Antibody Fv substitutions against a Klebsiella pneumoniae LysR regulator

The surface covered by this antibody Fv lay on a LysR family transcriptional regulator from Klebsiella pneumoniae. It spanned several helices, with acidic, polar and hydrophobic side chains, and an arginine-rich loop. All structures and binding effects described here were predicted by computation, and none was measured.

Target sequence: MQMNLFENIKIFIEIVDAGSFAQAAENLQIHRPAVTKALQQLEQESGVRLLQRTTRRLYLTPEGEEFLSSQQTVALPGRRTAGVVRAGPADPRSAAR

Starting Fv: VH: EVKLEESGGGLVQPGGSMKLSCVASGFTFDAATLNWVRQSPEKGLDWVAEINVNEDGIVTHYAESVKGRFTISRDDSKNSVYLQMNNLRPEDTGIYYCTPIVNRKMYWGQGTLVTVSA VL: DVVMTQTPLSLPVSLGDQASISCRSSQSLVSSYGLIYFHWFLQKPGQSPKLLIYKGSKLDSGVPERFSGSGSGTDFTLKISRVEAEDLGVYFCSQDSYDTTTFGGGTKLEIK

A model of the two together, with the target as the first chain:
């Protein structure tokens, strides 16, 4: 379980880095259902949604940004920056052109 | 080595229809996000449509200017992406590029010219 | 939509000059995780755009080291230390951090 958690976090990081479930699976050389299962398990265990998937594209939720920042501080401290660009409370596309 | 070959462009009257095709190789096609981007002197580079695969299946997205008129589709068995364009307008004139995204890198074909003449 | 504003629109240079091109976004393109959703493309005369710099600062394969990219948040800069004839063309910035991909209007690098 705890070993699965670490592997699930690594898979989640790859989803975010690659920008898609399919590309993450290709990059990690695992089948696509395993990628989906990893994210589902992380969300189930944390009790929060880490990615927003019902929009047009894959977004980190505010909880997902916080989760990754927490893991990045431990695992990859040099990659942390300020700002949330993919997790939005509103859809700016409908407001502007 | 990524290779992209767009085809299907040409001259069409306003209100007409046209289908663009792109055949791709050199990457895992069914793992890639596939796009069409067009270029005109007036509007510059203008993203048109995207087709992606998420955990729920195939997902498409369109620029507001083409919604309801254009349909993006893919055939993974032929390594091909398509753009069906209906009710064409003069402002749709431009060079249309097939632009797959692989690991955040956008690749560009040579483009196919679409001219919608009033 | 995220608006990408490039300056200058035209940059006349002599060969061997330094060149600097700026792009500003209407919203931050850097996640708290450290991902940078900003890229540069070069379109040489008569050619399609080609990736030059991705993730703000990483050179694509085969891009000469005289090119560099920098910036964070909303402000990004491309620099060429010594302009060569093969560098002439139109430079575009882009973002892919939101639901759409948007592009800057382009900067034409041309001989004085």
């Amino acid at each position: 379980m705890q070993m699965n958690l670490f592997e699930n976090i690594k898979i989640f990081i790859e989803i975010v880095d690659a920008g898609s479930f399919a590309q993450a699976a290709e990059n990690l050389q695992i089948h696509r259902p395993a990628v989906t299962k990893a994210l589902q398990q992380l969300e189930q265990e944390s009790g929060v949604r880490l990615l927003q998937r019902t929009t047009r594209r894959l977004y980190l939720t505010p909880e997902g940004e916080e989760f990754l920042s927490s893991q990045q501080t431990v695992a990859l401290p040099g990659r942390r920056t300020a700002g949330v660009v993919r997790a939005g409370p509103a859809d700016p596309r409908s407001a502007a052109r | 080595e990524v290779k992209l070959e767009e085809s299907g462009g040409g001259l069409v009257q306003p209100g007409g229809s046209m289908k663009l095709s792109c055949v791709a190789s050199g990457f895992t096609f069914d793992a890639a996000t596939l796009n069409w981007v067009r270029q005109s002197p007036e509007k510059g580079l203008d993203w048109v449509a995207e087709i992606n695969v998420n955990e729920d299946g195939i997902v498409t997205h369109y620029a507001e200017s083409v919604k309801g008129r254009f349909t993006i589709s893919r055939d993974d068995s032929k390594n091909s992406v398509y753009l069906q364009m209906n009710n064409l307008r003069p402002e749709d004139t431009g060079i249309y590029y097939c632009t797959p995204i692989v690991n955040r890198k956008m690749y560009w074909g040579q483009g196919t010219l679409v001219t919608v003449s009033a | 939509d995220v608006v990408m504003t490039q300056t200058p629109l035209s940059l006349p240079v002599s060969l061997g000059d330094q060149a600097s091109i700026s792009c500003r976004s209407s919203q931050s393109l850097v996640s708290s995780y450290g991902l940078i959703y900003f890229h540069w493309f070069l379109q040489k005369p008569g050619q399609s755009p080609k990736l030059l710099i991705y993730k703000g600062s990483k050179l694509d394969s085969g891009v000469p080291e005289r090119f560099s990219g920098s910036g964070s948040g909303t402000d990004f800069t491309l620099k060429i230390s010594r302009v060569e004839a093969e560098d002439l063309g139109v430079y575009f910035c882009s973002q892919d951090s939101y639901d759409t991909t948007t592009f800057g209007g382009g900067t034409k690098l041309e001989i004085k």

Numbering is sequential along each chain. Binder residues are marked HC (heavy chain) or LC (light chain), and unmarked residues belong to the target. Each variant was built on and compared with the template, the best design up to that point.

The first variant changed D to N at position 99 and T to A at position 100, both in LC CDR3. LC D99 had rested against R56 and Y59 and hydrogen bonded to Y59, while LC T100 grazed R57. Predicted affinity was essentially unchanged, and the starting design remained the template. In a shifted pose, LC N99 only brushed R57 and LC A100 only brushed R56, suggesting that the aspartate's bonds were dispensable.

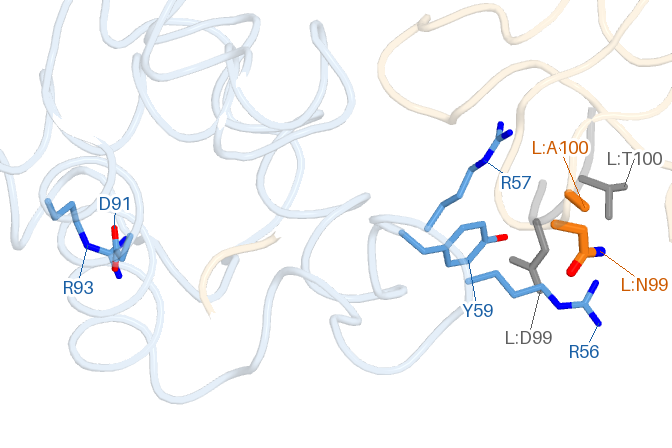
LC D to N at position 99 and T to A at position 100 near R56, R57 and Y59, with old side chains gray, new ones orange and target residues blue. In every panel, a dashed line is a polar contact in that particular model; a bond that most other predictions lack is treated as absent in the text.

Next came V to Q at position 30 in LC CDR1 and Y to P at position 98 in LC CDR3. The valine had scarcely reached V85, and the tyrosine lay against P92. This variant ranked level with the template and was set aside. LC Q30 found no steady partner, LC P98 settled on Y59, and LC D99 lost its backbone bond to Y59. Gains and losses may have cancelled.

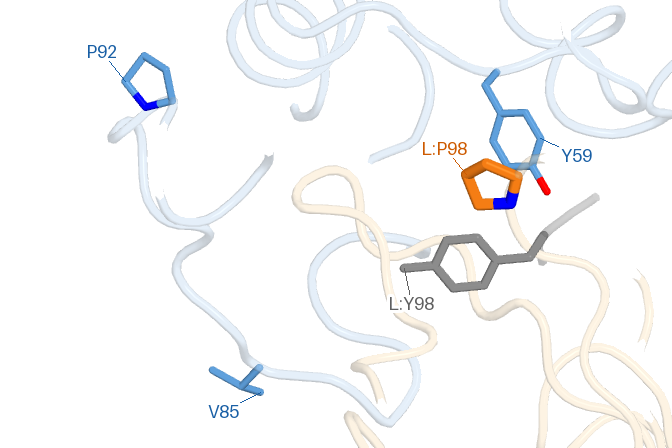
LC Y to P at position 98, with Y59, V85 and P92.

Another LC variant combined Y to A at position 33 with T to L at position 101. LC Y33 had covered V16, L68 and Q72, whereas LC T101 was at the fringe of R57. The pair was computed to be neutral and was not kept. LC A33 contacted L68 and S69 and bonded to E65 through its backbone, while LC L101 stayed peripheral. HC R104 lost its bonds to V16 and D17, but new contacts, including LC L35 on L68, perhaps compensated.

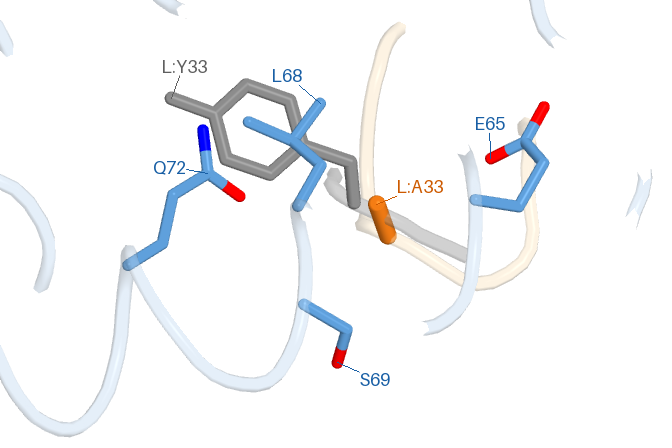
LC Y to A at position 33 near E65, L68, S69 and Q72, with the old binder laid onto the new pose.

LC Y to P at position 98 was then paired with G to S at position 34 in LC CDR1. The tyrosine had contacted P92, and the glycine had no steady partner. Predicted affinity was higher, and this variant became the template. LC P98 lay against T55 and Y59 and made backbone-to-backbone hydrogen bonds with R56 and R57. LC S34 had no steady contact, while HC R104 settled against D17, A18 and G19. Proline restricts the backbone and may have helped it pair with the target loop. It had brought no net gain in its earlier pairing, however, so it cannot take sole credit.

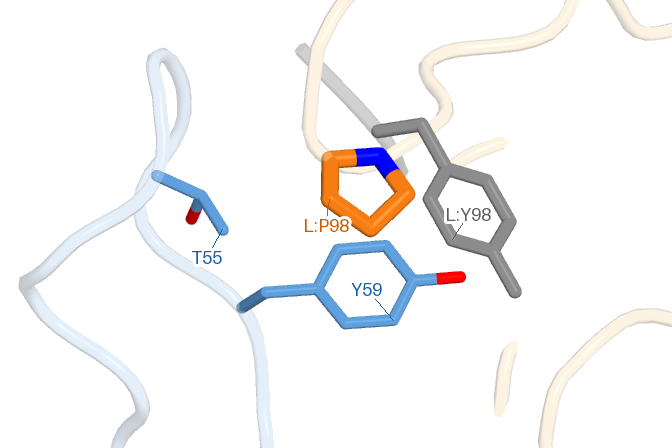
LC Y to P at position 98 beside T55 and Y59, with the old binder laid onto the new pose.

In the HC, T to I at position 33 in CDR1 was combined with N to D at position 54 in CDR2. Neither original residue touched the target consistently. The substitutions were predicted to stabilize the complex, and both were carried forward. HC I33 reached S20 and R57, and the backbones of LC S97 and LC T100 gained bonds to R56. HC D54 made no steady contact. The larger, nonpolar isoleucine may have filled a gap, although the aspartate could also have helped by adding negative charge toward a basic surface.

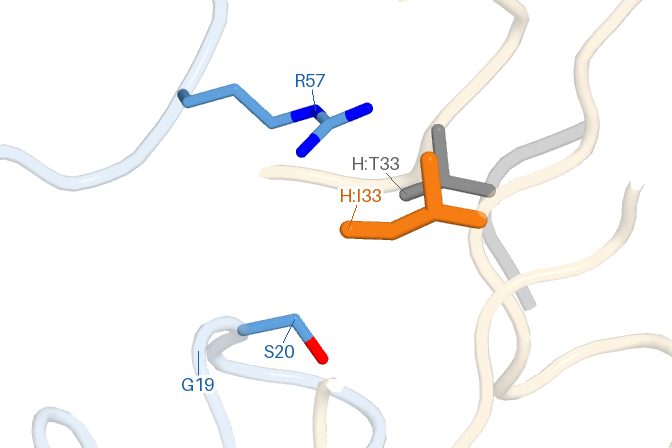
HC T to I at position 33, with G19, S20 and R57.

The following variant made A to F at position 31 of the HC and Y to F at position 37 of the LC. HC A31 had sat against A22, and LC Y37 had lain on Y59 while hydrogen bonding to the L60 backbone. It ranked far worse and was dropped. No reliable pose emerged, so the cause is uncertain. A phenyl ring may have been too large beside A22, or removing the tyrosine hydroxyl may have cost an important bond.

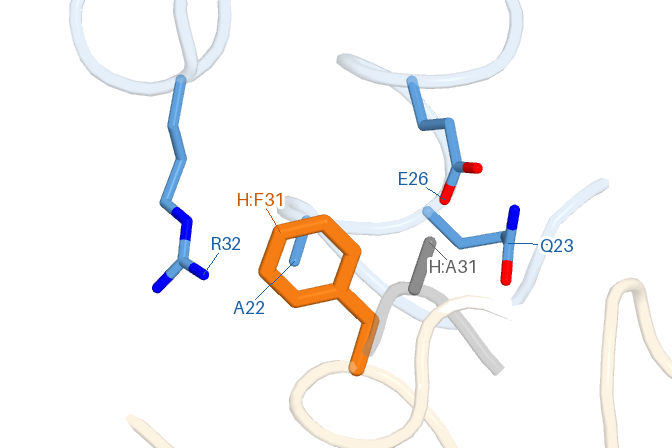
HC A to F at position 31, with A22, Q23, E26 and R32.

HC T to E at position 28 was tested with LC P to I at position 98. The threonine had touched and hydrogen bonded to E26, and the proline had contacted T55 and Y59 and paired with the R56 backbone. Predicted affinity was much lower, so the template stood. HC E28 placed a negative charge beside E26, and LC I98 kept only a glancing contact with T55. Charge repulsion and a loosened hold on the loop were both plausible causes.

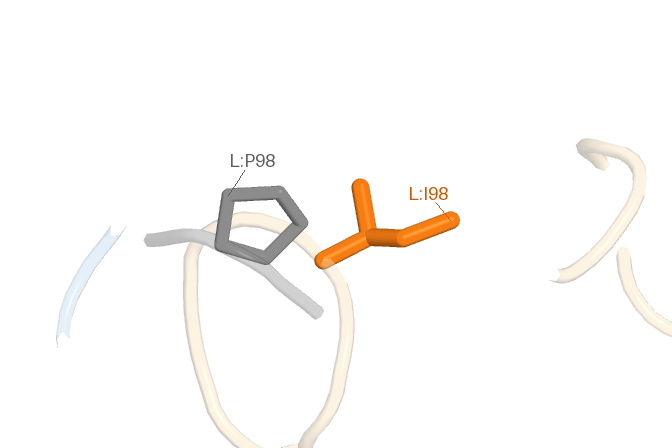
LC P to I at position 98, with the old binder laid onto the new pose and no target residue close enough to draw.

Within HC CDR1, T to G at position 28 accompanied D to N at position 30. HC T28 had bonded to E26, and HC D30 had held R32 through a salt bridge and a backbone hydrogen bond. The ranking hardly moved, and neither substitution was retained. HC G28 only skimmed E26, and HC N30 had no steady contact. As the pose shifted, HC A31 reached E26, HC V53 reached A22 and the HC D54 backbone bonded to R32, apparently replacing what was lost.

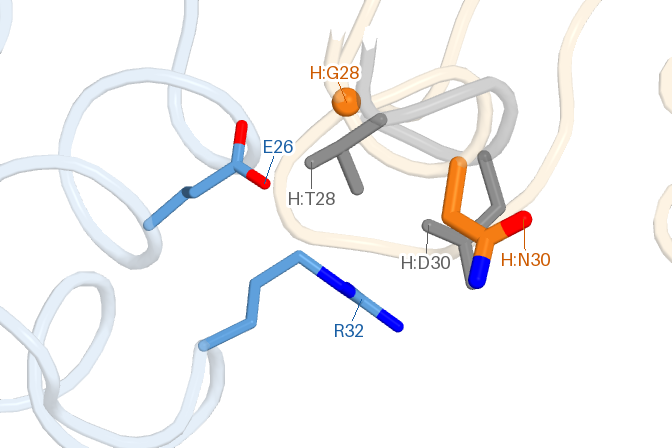
HC T to G at position 28 and D to N at position 30, with E26 and R32.

HC CDR3 received V to H at position 102 and R to N at position 104. The valine had grazed Q23, while the arginine had bonded to the V16 and D17 backbones and lain across D17 and G19. This pair was computed to be unfavorable and was discarded. HC H102 bonded to Q23 and E26, and HC N104 to the D17 and A18 backbones, but HC W47 and HC E50 lost their packing on R56 and R57, respectively. The new bonds may not have repaid the cost of shielding polar groups from water.

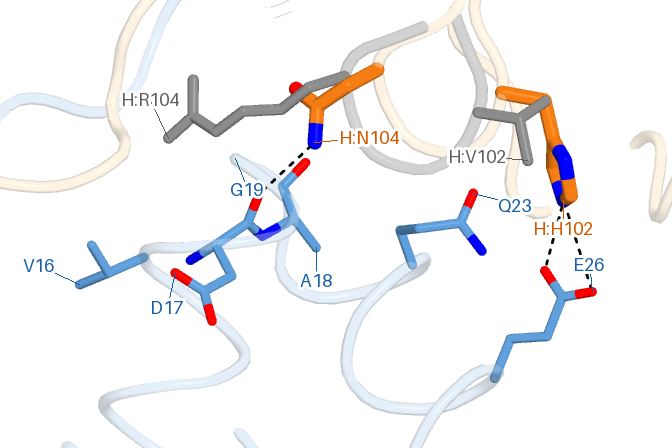
HC V to H at position 102 and R to N at position 104, with V16, D17, A18, G19, Q23 and E26.

A further variant joined HC T to N at position 28 with LC S to Q at position 31. These residues had touched and hydrogen bonded to E26 and E65, respectively. It ranked worse, leaving the template in place. Both bonds survived, and LC Q31 also reached Y59 and L60, so the local contacts did not explain the result. The longer glutamine may have displaced the Fv, since the salt bridge from HC D30 to R32 was lost.

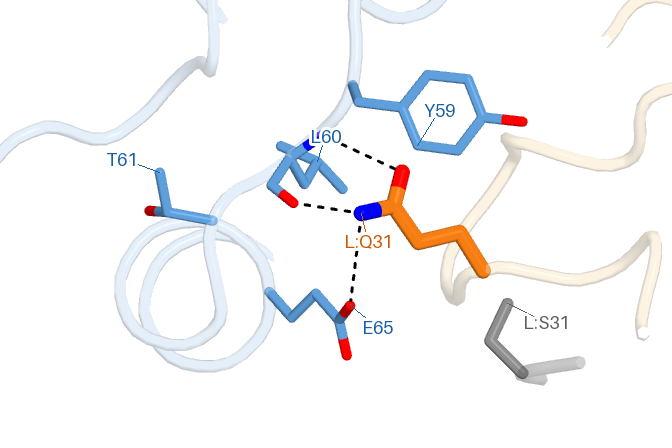
LC S to Q at position 31 near Y59, L60, T61 and E65, with the old binder laid onto the new pose.

HC I to P at position 101 was combined with LC Y to R at position 33. The isoleucine had only brushed R57, whereas the tyrosine contacted L60, E65, L68 and Q72 and bonded to the S69 backbone. The pair was predicted to destabilize the complex severely and was rejected. The complex could not be modelled with confidence. Proline may have distorted HC CDR3, or arginine may have suited the leucine patch poorly. Loss of the ring alone seems less likely, as alanine had been tolerated there on an earlier template.

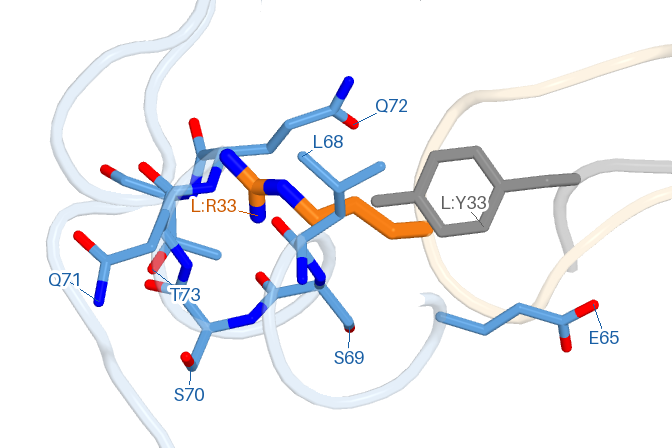
LC Y to R at position 33 near E65, L68, S69 and Q72, with the variant laid onto the earlier design's pose.

Next were HC E to D at position 50 and LC S to N at position 31. HC E50 had lain against R56 and R57 and formed salt bridges with both, and LC S31 had bonded to E65. Predicted affinity stayed about the same, as did the template. The shorter HC D50 kept the salt bridges without the packing, and LC N31 bonded to E65 through its backbone. HC E55 lost its salt bridge to R53, while LC D96 gained contact with R57. Charge probably mattered more than length at HC position 50.

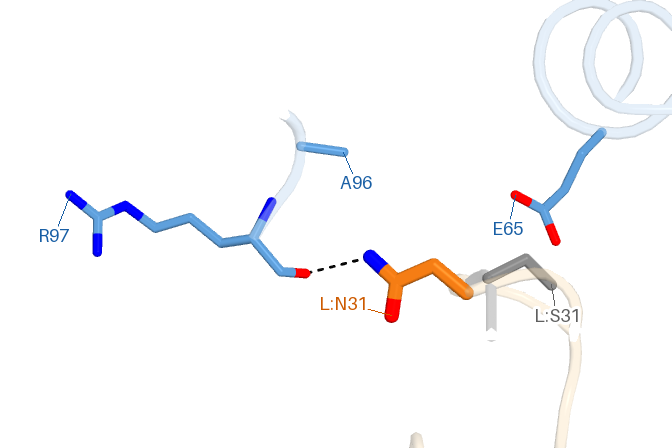
LC S to N at position 31, with E65, A96 and R97.

HC T to I at position 28 was then paired with LC S to D at position 31, replacing the hydrogen bond partners of E26 and E65. The change was computed to be strongly unfavorable and was not adopted. HC I28 still touched E26 but could not bond to it, and LC D31 put a negative charge next to E65. Repulsion is the likelier explanation, because similarly sized asparagine had been tolerated at LC position 31, as had glycine at HC position 28. The isoleucine's bulk may also have contributed.

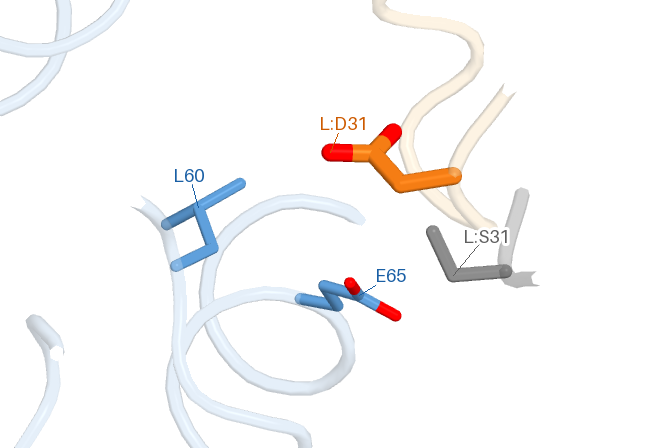
LC S to D at position 31, with L60 and E65.

Another HC variant made D to S at position 30 and R to M at position 104. HC D30 had formed a salt bridge and a backbone bond with R32, and HC R104 had contacted D17 and G19 and bonded to the V16 and D17 backbones. It ranked better and became the template. HC S30 kept the backbone bond, and HC M104 lay on A18 and G19. In the shifted pose, LC V30 gained contact with Y59 and LC L35 with Y59 and L60, although LC S31 lost its bond to E65. Methionine may cover this small patch more readily than a charged or polar residue, but its effect was not separated from the serine's.

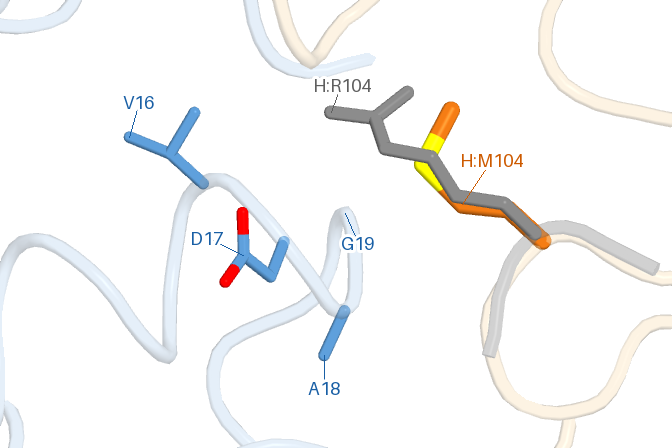
HC R to M at position 104, with V16, D17, A18 and G19.

HC V to I at position 102 was tested with LC D to Y at position 99. The old residues had only skimmed Q23 and R56, respectively. There was no appreciable change in predicted affinity, and the template was retained. The new side chains made the same marginal contacts, suggesting that their added bulk stayed outside the interface.

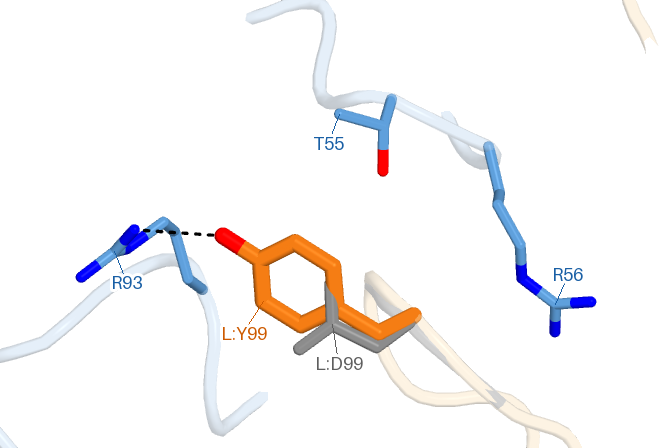
LC D to Y at position 99 near T55, R56 and R93, with the old binder laid onto the new pose.

The best design overall carried HC S30, I33, D54 and M104, together with LC S34 and P98. It ranked far better than the starting Fv, and its interface was predicted with confidence. In this model LC S34 touched V16 and bonded to D17, while HC I33 was no longer among the main contacts.

Best design: VH: EVKLEESGGGLVQPGGSMKLSCVASGFTFSAAILNWVRQSPEKGLDWVAEINVDEDGIVTHYAESVKGRFTISRDDSKNSVYLQMNNLRPEDTGIYYCTPIVNMKMYWGQGTLVTVSA VL: DVVMTQTPLSLPVSLGDQASISCRSSQSLVSSYSLIYFHWFLQKPGQSPKLLIYKGSKLDSGVPERFSGSGSGTDFTLKISRVEAEDLGVYFCSQDSPDTTTFGGGTKLEIK

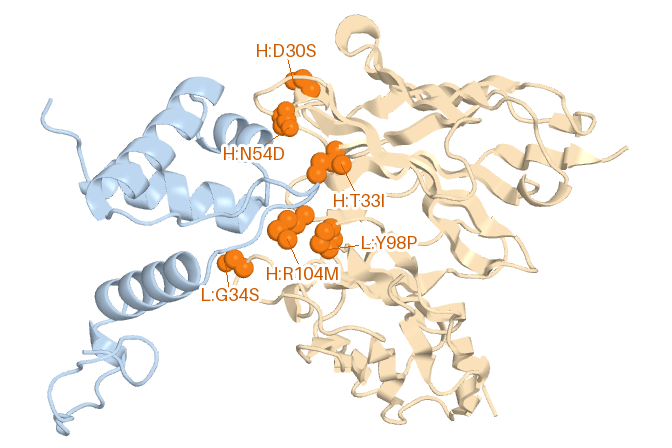
The whole final complex, with the target pale blue, the binder pale orange and side chains that differ from the start as orange spheres.

The predictions favor a binder that holds the loop from R53 to L60 with complementary charge and backbone bonds. Acidic residues suited its arginines: HC E50 or an aspartate at R56 and R57, HC E55 at R53, and LC D96 at R57. LC S97 and LC T100 bonded to R56 through their backbones, with LC P98 resting on T55 and Y59. The hydrophobic surface of V16, L58, Y59 and L60 was covered by LC V30, L35 and Y37, the last also bonding to the L58 backbone.

Along the helices, the models favor small HC A31 against A22, polar HC N103 at Q23 and N27, nonpolar HC M104 over A18 and G19, and small uncharged residues at HC position 28 and LC position 31. The salt bridge to R32 appeared dispensable, and LC position 99 was tolerant. Acidic side chains facing E26 or E65 are the clearest thing to avoid. Phenylalanine at HC position 31 or LC position 37, proline at HC position 101, arginine at LC position 33 and isoleucine at LC position 98 also warrant caution, though each was tested only alongside another substitution.